A site that mixes aromatic and aliphatic side chains with acidic, polar loops poses a problem of balance: a binder must cover oily surface without leaving buried polar groups short of partners. The target here, an ATPase from Alphaproteobacteria (possibly a single domain of it), presented such a site to an antibody Fv.

Target sequence: MTKPQQVYVTYIQTDIDSLWAALTEPDETVNYFFGTKLVSGMKKGDKISFDMEDGNATIQGEVLENTPKSKFAYTFRGNKINDDSDQREPHSRVTYELEETENAVKFTLIHDEFEDENITFASVSGGWPIVLSGLKTYLETGKSLNM

Starting antibody: VH: QVQLVQSGAEVKKPGASVKVSCKASGYTFTVHLMSWVRQAPGQGLEWMGVIYLLLLTEYAQKLQGRVTMTTDTSTSTAYMELRSLRSDDTAVYYCARYRKRSLDVWGQGTTVTVSS VL: DIQMTQSPSSLSASVGDRVTITCRASEDISNYLSWYQQKPGKAPKLLIYAADKLQTGVPSRFSGSGSGTDFTLTISSLQPEDFATYYCQQGYSGLTFGQGTKLEIK

Modelled complex:
């Protein structure tokens, strides 16, 4: 039986080191990931979040894999704005896969392990294309995508 | 200059739905969050919810199941849809930009009247 | 849920008066408190954020203070255009507004 998933593939005119840095460094993610900074110890089992400028951690999860310049995976849950509640949606999983080609880097983003096609599934299907377009623009031009 | 311009007033019957639009200009739409607030006649301000990064949403608990907030990034427009309308949903509905835990820019308001 | 209680519910004052409005949170909200001004038929306008920081374009006669549970908005010398309803708002957990304080001409 197949759980819902989303798969995004893009080819970016960059090198593997630059793409890896853009994906994993806090000062890089602000340029394409809705203005947020990635915050994590980056080791398997460490917490991970994407923090807004006010320090609010709006996505939170746990690092599942970190194979430098090849694969990075983490669990994903949308955090409510300023929320202390015990009620949580189930975690899903995000996986980044990087593969060098002759002239570019193939970047695959997989968001899977959804229980069903819930509100979060629908939301991120609109949000991931914005992130991926911003990432490609940033790496190829040095500028954030201005929409 | 930052602006939020909302759609016009609506009159609805109980049980219907309303969808209010909010067009943003003067800032990068996808970097800042959009919240919705309503105000019943003679009453205070009531937060309804927010749409934030990756277009994730959070709604006030009393409205959960009846409200949907969406965006169209190609037109920098936010939408709030409230379904199964009741007479106590009569209010002015505002969009407002969420920033630094505050609502720093507000639309002009959209009056929604629910009457039989 | 964090409850926000404003005092007084209404207040009469004259031009030139110093006016103080208070807001009490049901639990510690650090400095995540904002103040808004609303005139009849108009959208609210942000005055103060982070308890004591003045929003751009707001006159310096407005000031905010407090932290934790008790917060104050002060207008140092009331002007004719300051007669309005004032709301506080916490941004610590969700968003909750106070019930409002109506400031009227004496």

All structures and outcomes were computed rather than measured, with each effect judged by comparing predicted interfaces. Numbering runs sequentially along each chain. Antibody residues are labelled heavy or light, and all others belong to the target.

At the start, CDR-H2 laid a run of leucines across the target, while CDR-H3 formed salt bridges with Glu53 and Asp54. Each variant was made from the best design so far, the baseline, and its edits were carried forward only if it replaced that baseline.

## Variant 1: heavy 55 and light 91

Changing heavy Leu55 to Pro and light Gly91 to Asn made binding far less likely, by the model. The leucine had touched Ser123 and Gly126, with a backbone hydrogen bond to Ser123, whereas the glycine had no stable contact. No reliable pose emerged. Proline may have distorted the loop, but the edits could not be judged separately.

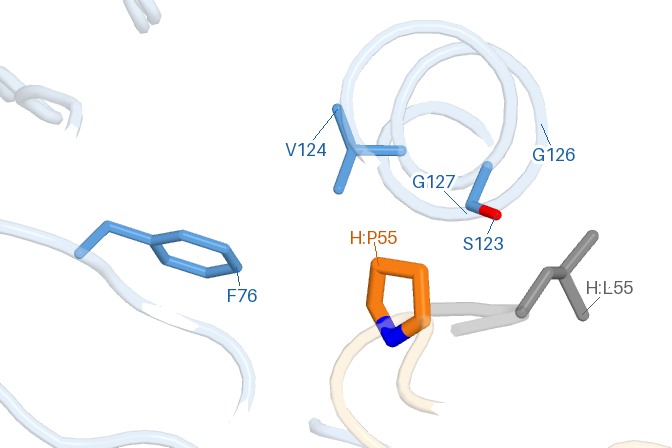
Heavy Leu55 to Pro is overlaid on the earlier pose, with the old side chain gray, the new one orange, and target residues including Ser123 and Gly126 blue. These views use one predicted model apiece and draw its polar contacts as dashes; the description keeps to bonds found in a majority of the models.

## Variant 2: light 92

Editing light Tyr92 to Phe left the predicted likelihood of binding about the same. Either ring only grazed Asn82, suggesting that the hydroxyl contributed little.

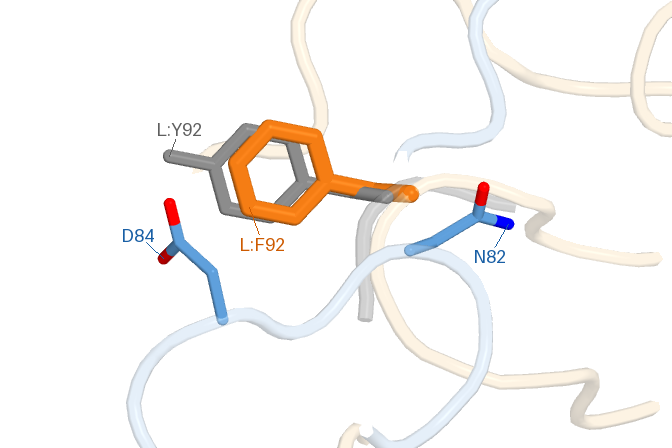
Light Tyr92 to Phe is shown with target Asn82 and Asp84.

## Variant 3: heavy 54

With heavy Leu54 changed to Phe, the model judged the antibody less likely to bind. Leucine had occupied a pocket lined by Phe33, Phe34, Ile59, Phe76, Val124, Gly127 and Trp128. Phenylalanine reached Val131 but lost Phe76, and neighbouring contacts rearranged. The pocket probably suited a branched side chain better than a larger, flat ring.

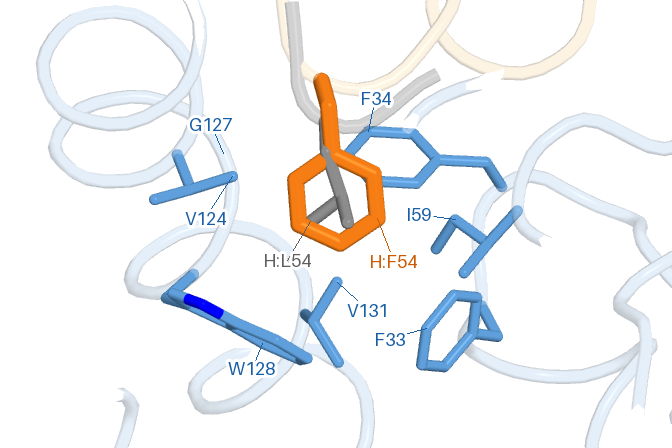
Heavy Leu54 to Phe is shown among target Phe33, Phe34, Trp128 and Val131.

## Variant 4: heavy 53

With heavy Leu53 changed to Phe, the antibody was predicted to be more likely to bind, and it became the baseline. The ring kept leucine's contacts with Phe33, Phe34, Thr58 and Ile59 and added Thr36 and Phe50. Wider coverage of this aromatic patch plausibly outweighed the contacts lost nearby.

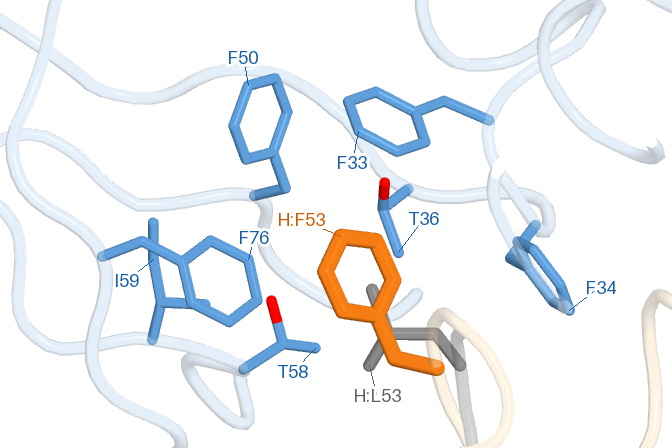
Heavy Leu53 to Phe is shown with target Phe33, Phe34, Thr36 and Phe50.

## Variant 5: heavy 53 and 56

Together, heavy Phe53 to Gln and heavy Leu56 to His left the design far less likely to bind in the model. Glutamine gave up the aromatic patch and merely brushed Ser123, while histidine met Gly78 in place of Phe76 and Thr120. Heavy Leu54 also lost Phe76 and Trp128. Reduced nonpolar burial was a likely cause, though neither edit was isolated.

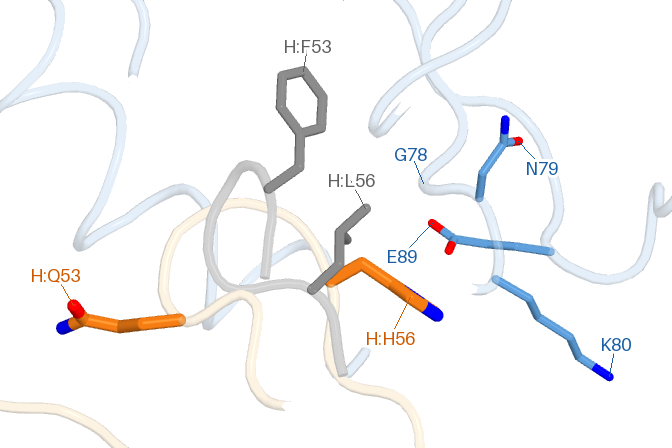
Heavy Phe53 to Gln and Leu56 to His appear near target Gly78 and Lys80, with the old binder overlaid on the new pose.

## Variant 6: heavy 100

After heavy Lys100 to Asn, modelled binding was about as likely as before. Lysine had rested against Glu53, and asparagine only skimmed Glu53 and Asp54. Gains elsewhere, including a hydrogen bond from heavy Arg101 to Asn82, may have compensated.

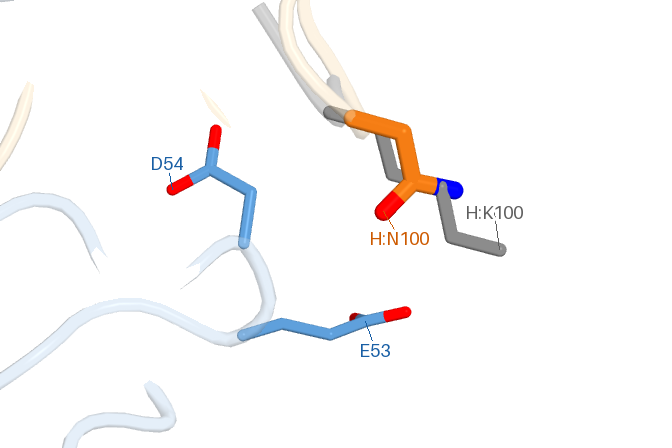
Heavy Lys100 to Asn is shown beside target Glu53 and Asp54.

## Variant 7: heavy 53

Heavy Phe53 to Pro sharply lowered the computed likelihood of binding, and the antibody could not be placed with confidence. Proline removed the ring that had covered the patch around Phe34 and also restricted the backbone; either could have been responsible.

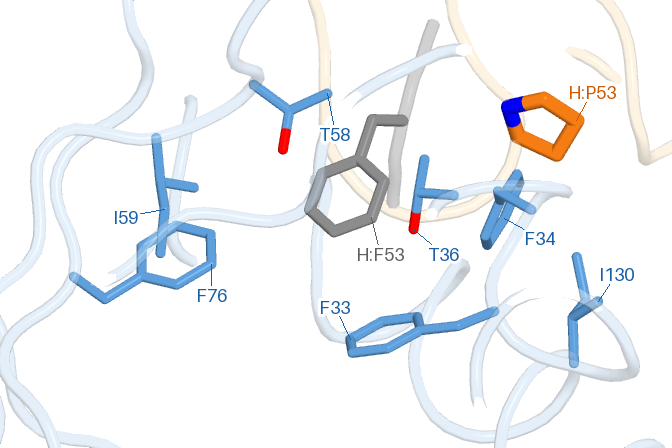
Heavy Phe53 to Pro is overlaid on the earlier pose near target Phe33, Phe34 and Thr36.

## Variant 8: heavy 56

Heavy Leu56 to Pro raised the computed likelihood of binding and was carried forward. Leucine had touched Phe76 and Thr120. In a shifted pose, proline lay against Lys80, Ile119, Thr120 and Ser123, and its backbone hydrogen-bonded to Lys80.

The shift cost heavy Phe53 its contacts with Phe33, Thr36 and Phe50, but brought heavy Thr30 onto Phe34 and heavy Val31 onto Gly35. At this position, proline's rigidity may have held the loop in a complementary shape.

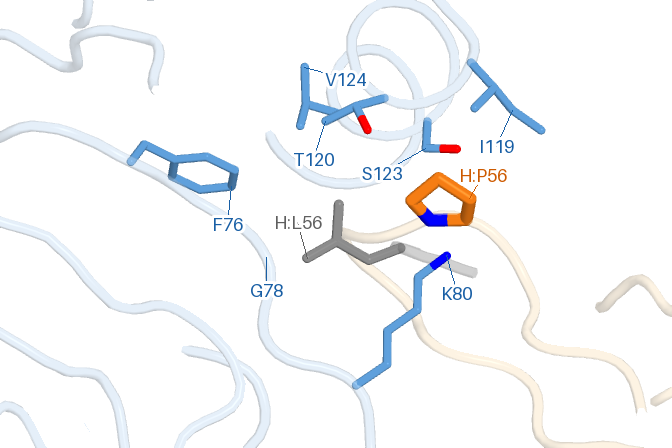
Heavy Leu56 to Pro is shown with target Phe76, Lys80, Ile119 and Thr120.

## Variant 9: heavy 56

Changing heavy Pro56 to Glu gave a design that the model found far less likely to bind. Glutamate formed a salt bridge with Lys80, but sat near the like charge of Glu89 and lost proline's contacts with Ile119, Thr120 and Ser123. The ion pair apparently could not replace proline's fit.

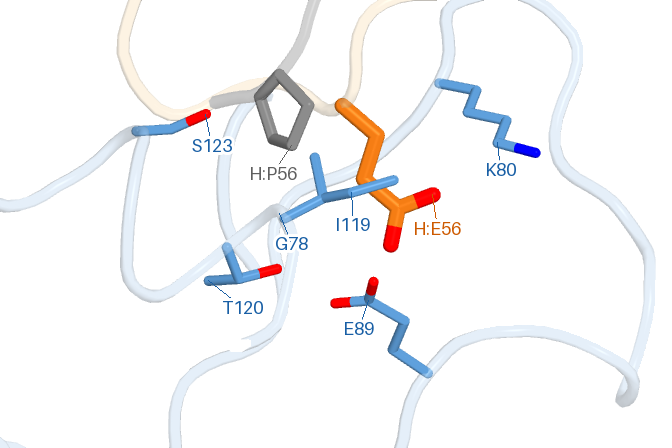
Heavy Pro56 to Glu is shown with target Lys80, Glu89 and Thr120.

## Variant 10: heavy 57 and 98

Pairing heavy Thr57 to Lys with heavy Tyr98 to His made predicted binding much less likely. Threonine and lysine alike only grazed Lys80. Tyrosine, however, had pressed against Met52 and Ile81, whereas histidine scarcely reached Ile81, and heavy Arg99 and Lys100 lost their packing with Glu53. This pointed toward the smaller, more polar ring without isolating it.

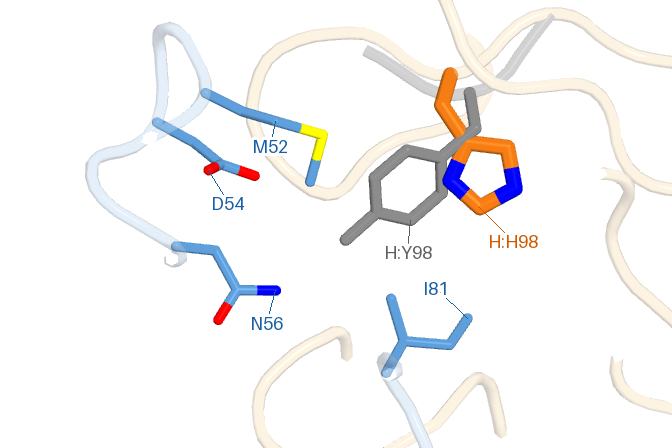
Heavy Tyr98 to His is shown near target Met52 and Ile81.

## Variant 11: heavy 55

Heavy Leu55 to Arg made the antibody less likely to bind, according to the model. In the baseline, leucine touched Thr58, Phe76 and Gly78. Arginine hydrogen-bonded to the backbones of Ala57 and Gly78 but lost Phe76, while heavy Tyr52 and Pro56 no longer rested against Lys80. The new bonds probably did not repay the cost of accommodating a long, charged side chain.

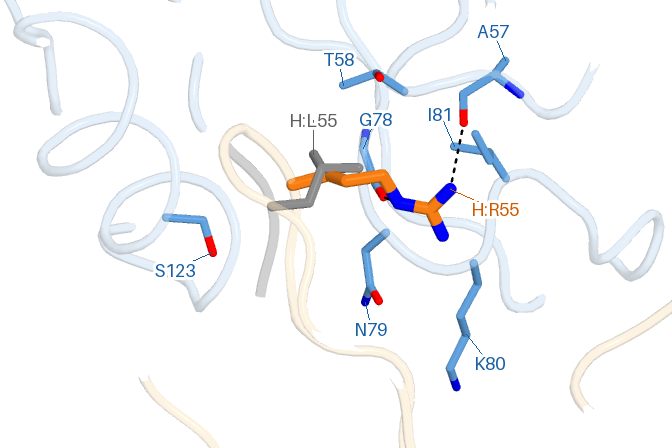
Heavy Leu55 to Arg is shown with target Ala57, Thr58 and Gly78.

## Variant 12: heavy 54

When heavy Leu54 was changed to Asn, the modelled chance of binding fell steeply, and no dependable pose remained. Asparagine is close to leucine in size, so the likely difficulty was placing a polar amide among Phe33, Phe34, Phe76 and Trp128.

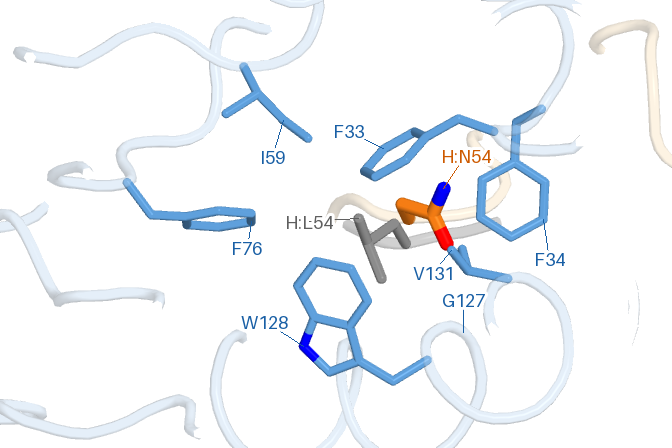
Heavy Leu54 to Asn is overlaid on the earlier pose among target Phe33, Phe34, Phe76 and Trp128.

## Variant 13: heavy 56

Editing heavy Pro56 to Gln left binding far less likely, by the model. Of proline's partners, glutamine kept only Ser123, and heavy Tyr52 lost its hydrogen bond to the Ile81 backbone. Because glutamine is neutral, charge repulsion alone seemed unable to explain the earlier glutamate result; loss of proline's shape fitted both.

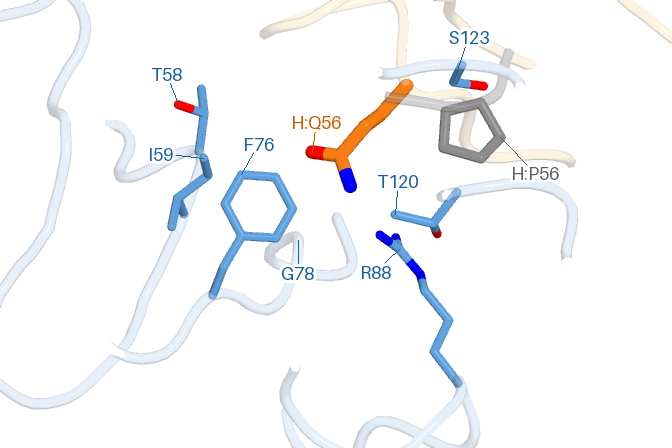
Heavy Pro56 to Gln is shown with target Phe76, Thr120 and Ser123.

## Variant 14: heavy 30 and 52

The variant carrying heavy Thr30 to Ile and heavy Tyr52 to Gly was predicted to be far less likely to bind. Isoleucine traded threonine's Phe34 contact for packing and a backbone hydrogen bond with Met147. Glycine kept neither tyrosine's contact with Lys80 nor its bond to Ile81, and heavy Pro56 slipped from Ile119 and Thr120. Removing the tyrosine plausibly unsettled CDR-H2, although that edit was not tested alone.

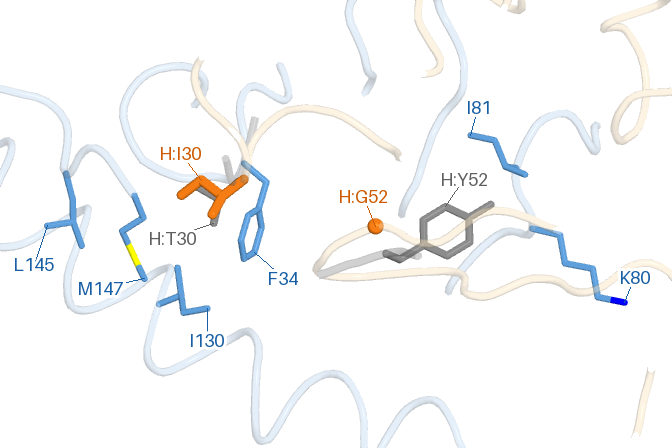
Heavy Thr30 to Ile and Tyr52 to Gly are shown with target Phe34, Lys80, Ile81 and Met147.

## Variant 15: heavy 56

Heavy Pro56 to Trp greatly reduced the predicted likelihood of binding. The pose shifted, and the indole met Ile59, Phe76, Gly78 and Thr120 without proline's bond to Lys80. Heavy Leu54 lost Val124 and Trp128, and heavy Leu55 lost Phe76. The bulky ring appeared to make its contacts at its neighbours' expense.

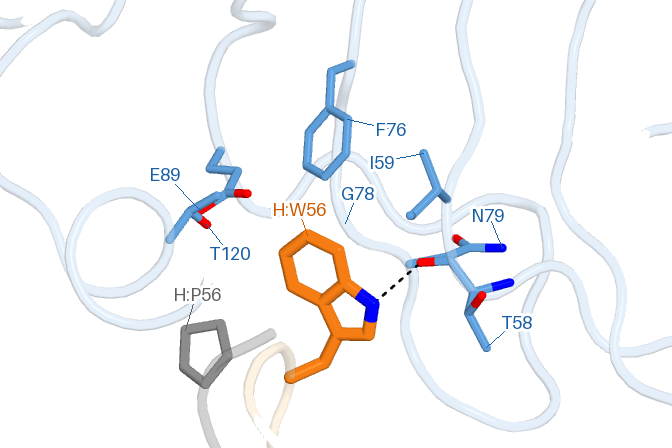
Heavy Pro56 to Trp is shown with target Ile59, Phe76, Gly78 and Thr120.

## Variant 16: heavy 101

After heavy Arg101 to Asn, the model rated binding less likely. Arginine had lain against Asp54 and Asn56, making both a salt bridge and a backbone hydrogen bond with Asp54. Asparagine hardly reached either residue, suggesting that length, positive charge or both suited this acidic loop.

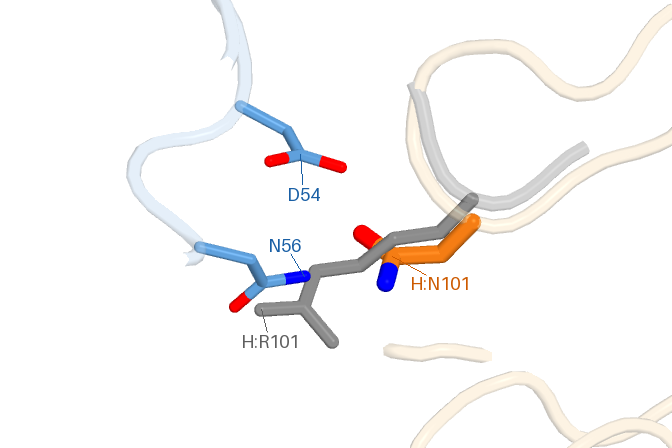
Heavy Arg101 to Asn is shown beside target Asp54 and Asn56.

## Variant 17: heavy 30 and 55

Combining heavy Thr30 to Ile with heavy Leu55 to Val made binding more likely in the model, and both edits were kept. Isoleucine retained Phe34 and added packing and a backbone hydrogen bond with Met147. Valine kept Phe76 and Gly78 but released Thr58, which heavy Tyr52 now touched. Heavy Thr28 and Phe29 gained hydrogen bonds to target Asn146 and Met147, respectively, while heavy Arg101 lost its salt bridge.

Neither edit could take sole credit. Backbone bonds to Met147 had also appeared in variants 5, 10 and 14, so they were not sufficient by themselves.

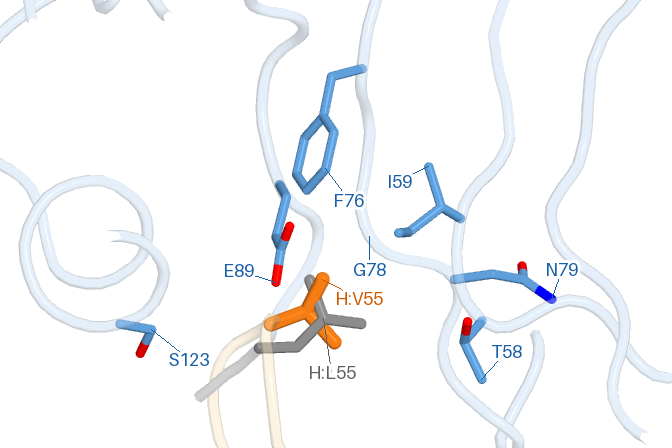
Heavy Leu55 to Val is shown with target Thr58, Phe76 and Gly78.

## What the predictions favored

Variant 17 was the best design, predicted to be far more likely to bind than the start. It carried heavy Thr30 to Ile, Leu53 to Phe, Leu55 to Val and Leu56 to Pro.

Final antibody: VH: QVQLVQSGAEVKKPGASVKVSCKASGYTFIVHLMSWVRQAPGQGLEWMGVIYFLVPTEYAQKLQGRVTMTTDTSTSTAYMELRSLRSDDTAVYYCARYRKRSLDVWGQGTTVTVSS VL: DIQMTQSPSSLSASVGDRVTITCRASEDISNYLSWYQQKPGKAPKLLIYAADKLQTGVPSRFSGSGSGTDFTLTISSLQPEDFATYYCQQGYSGLTFGQGTKLEIK

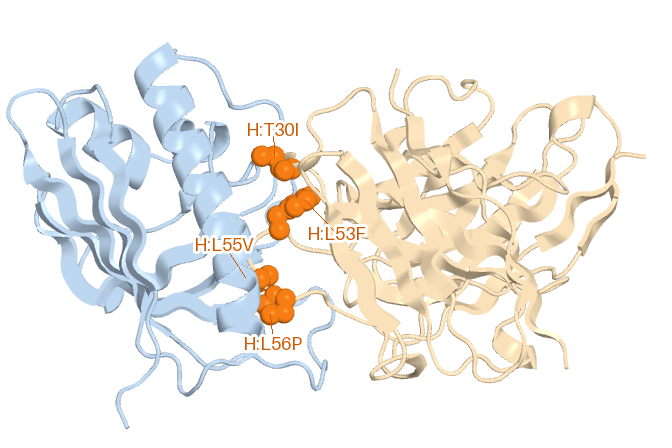
The whole final complex is shown with the target pale blue, the binder pale orange, and side chains that differ from the start as orange spheres.

The predictions favored an interface centred on a nonpolar, closely fitted CDR-H2. Heavy 54 needed leucine in the aromatic pocket, rather than a larger ring or an amide. Heavy 53 did best with phenylalanine, although only its Phe34 contact remained at the end. Heavy 55 suited an aliphatic side chain beside Phe76, and heavy 56 preferred proline against the helix bearing Ile119, Thr120 and Ser123.

Around this core, the model favored arginine at heavy 101 beside Asp54. Paired edits gave weaker support for tyrosines at heavy 52 and 98 and isoleucine at heavy 30, while heavy 100 and light 92 tolerated the edits tried. The changes to avoid were polar or charged side chains at heavy 53 to 56, excess bulk at heavy 54 or 56, and proline at heavy 53 or possibly 55.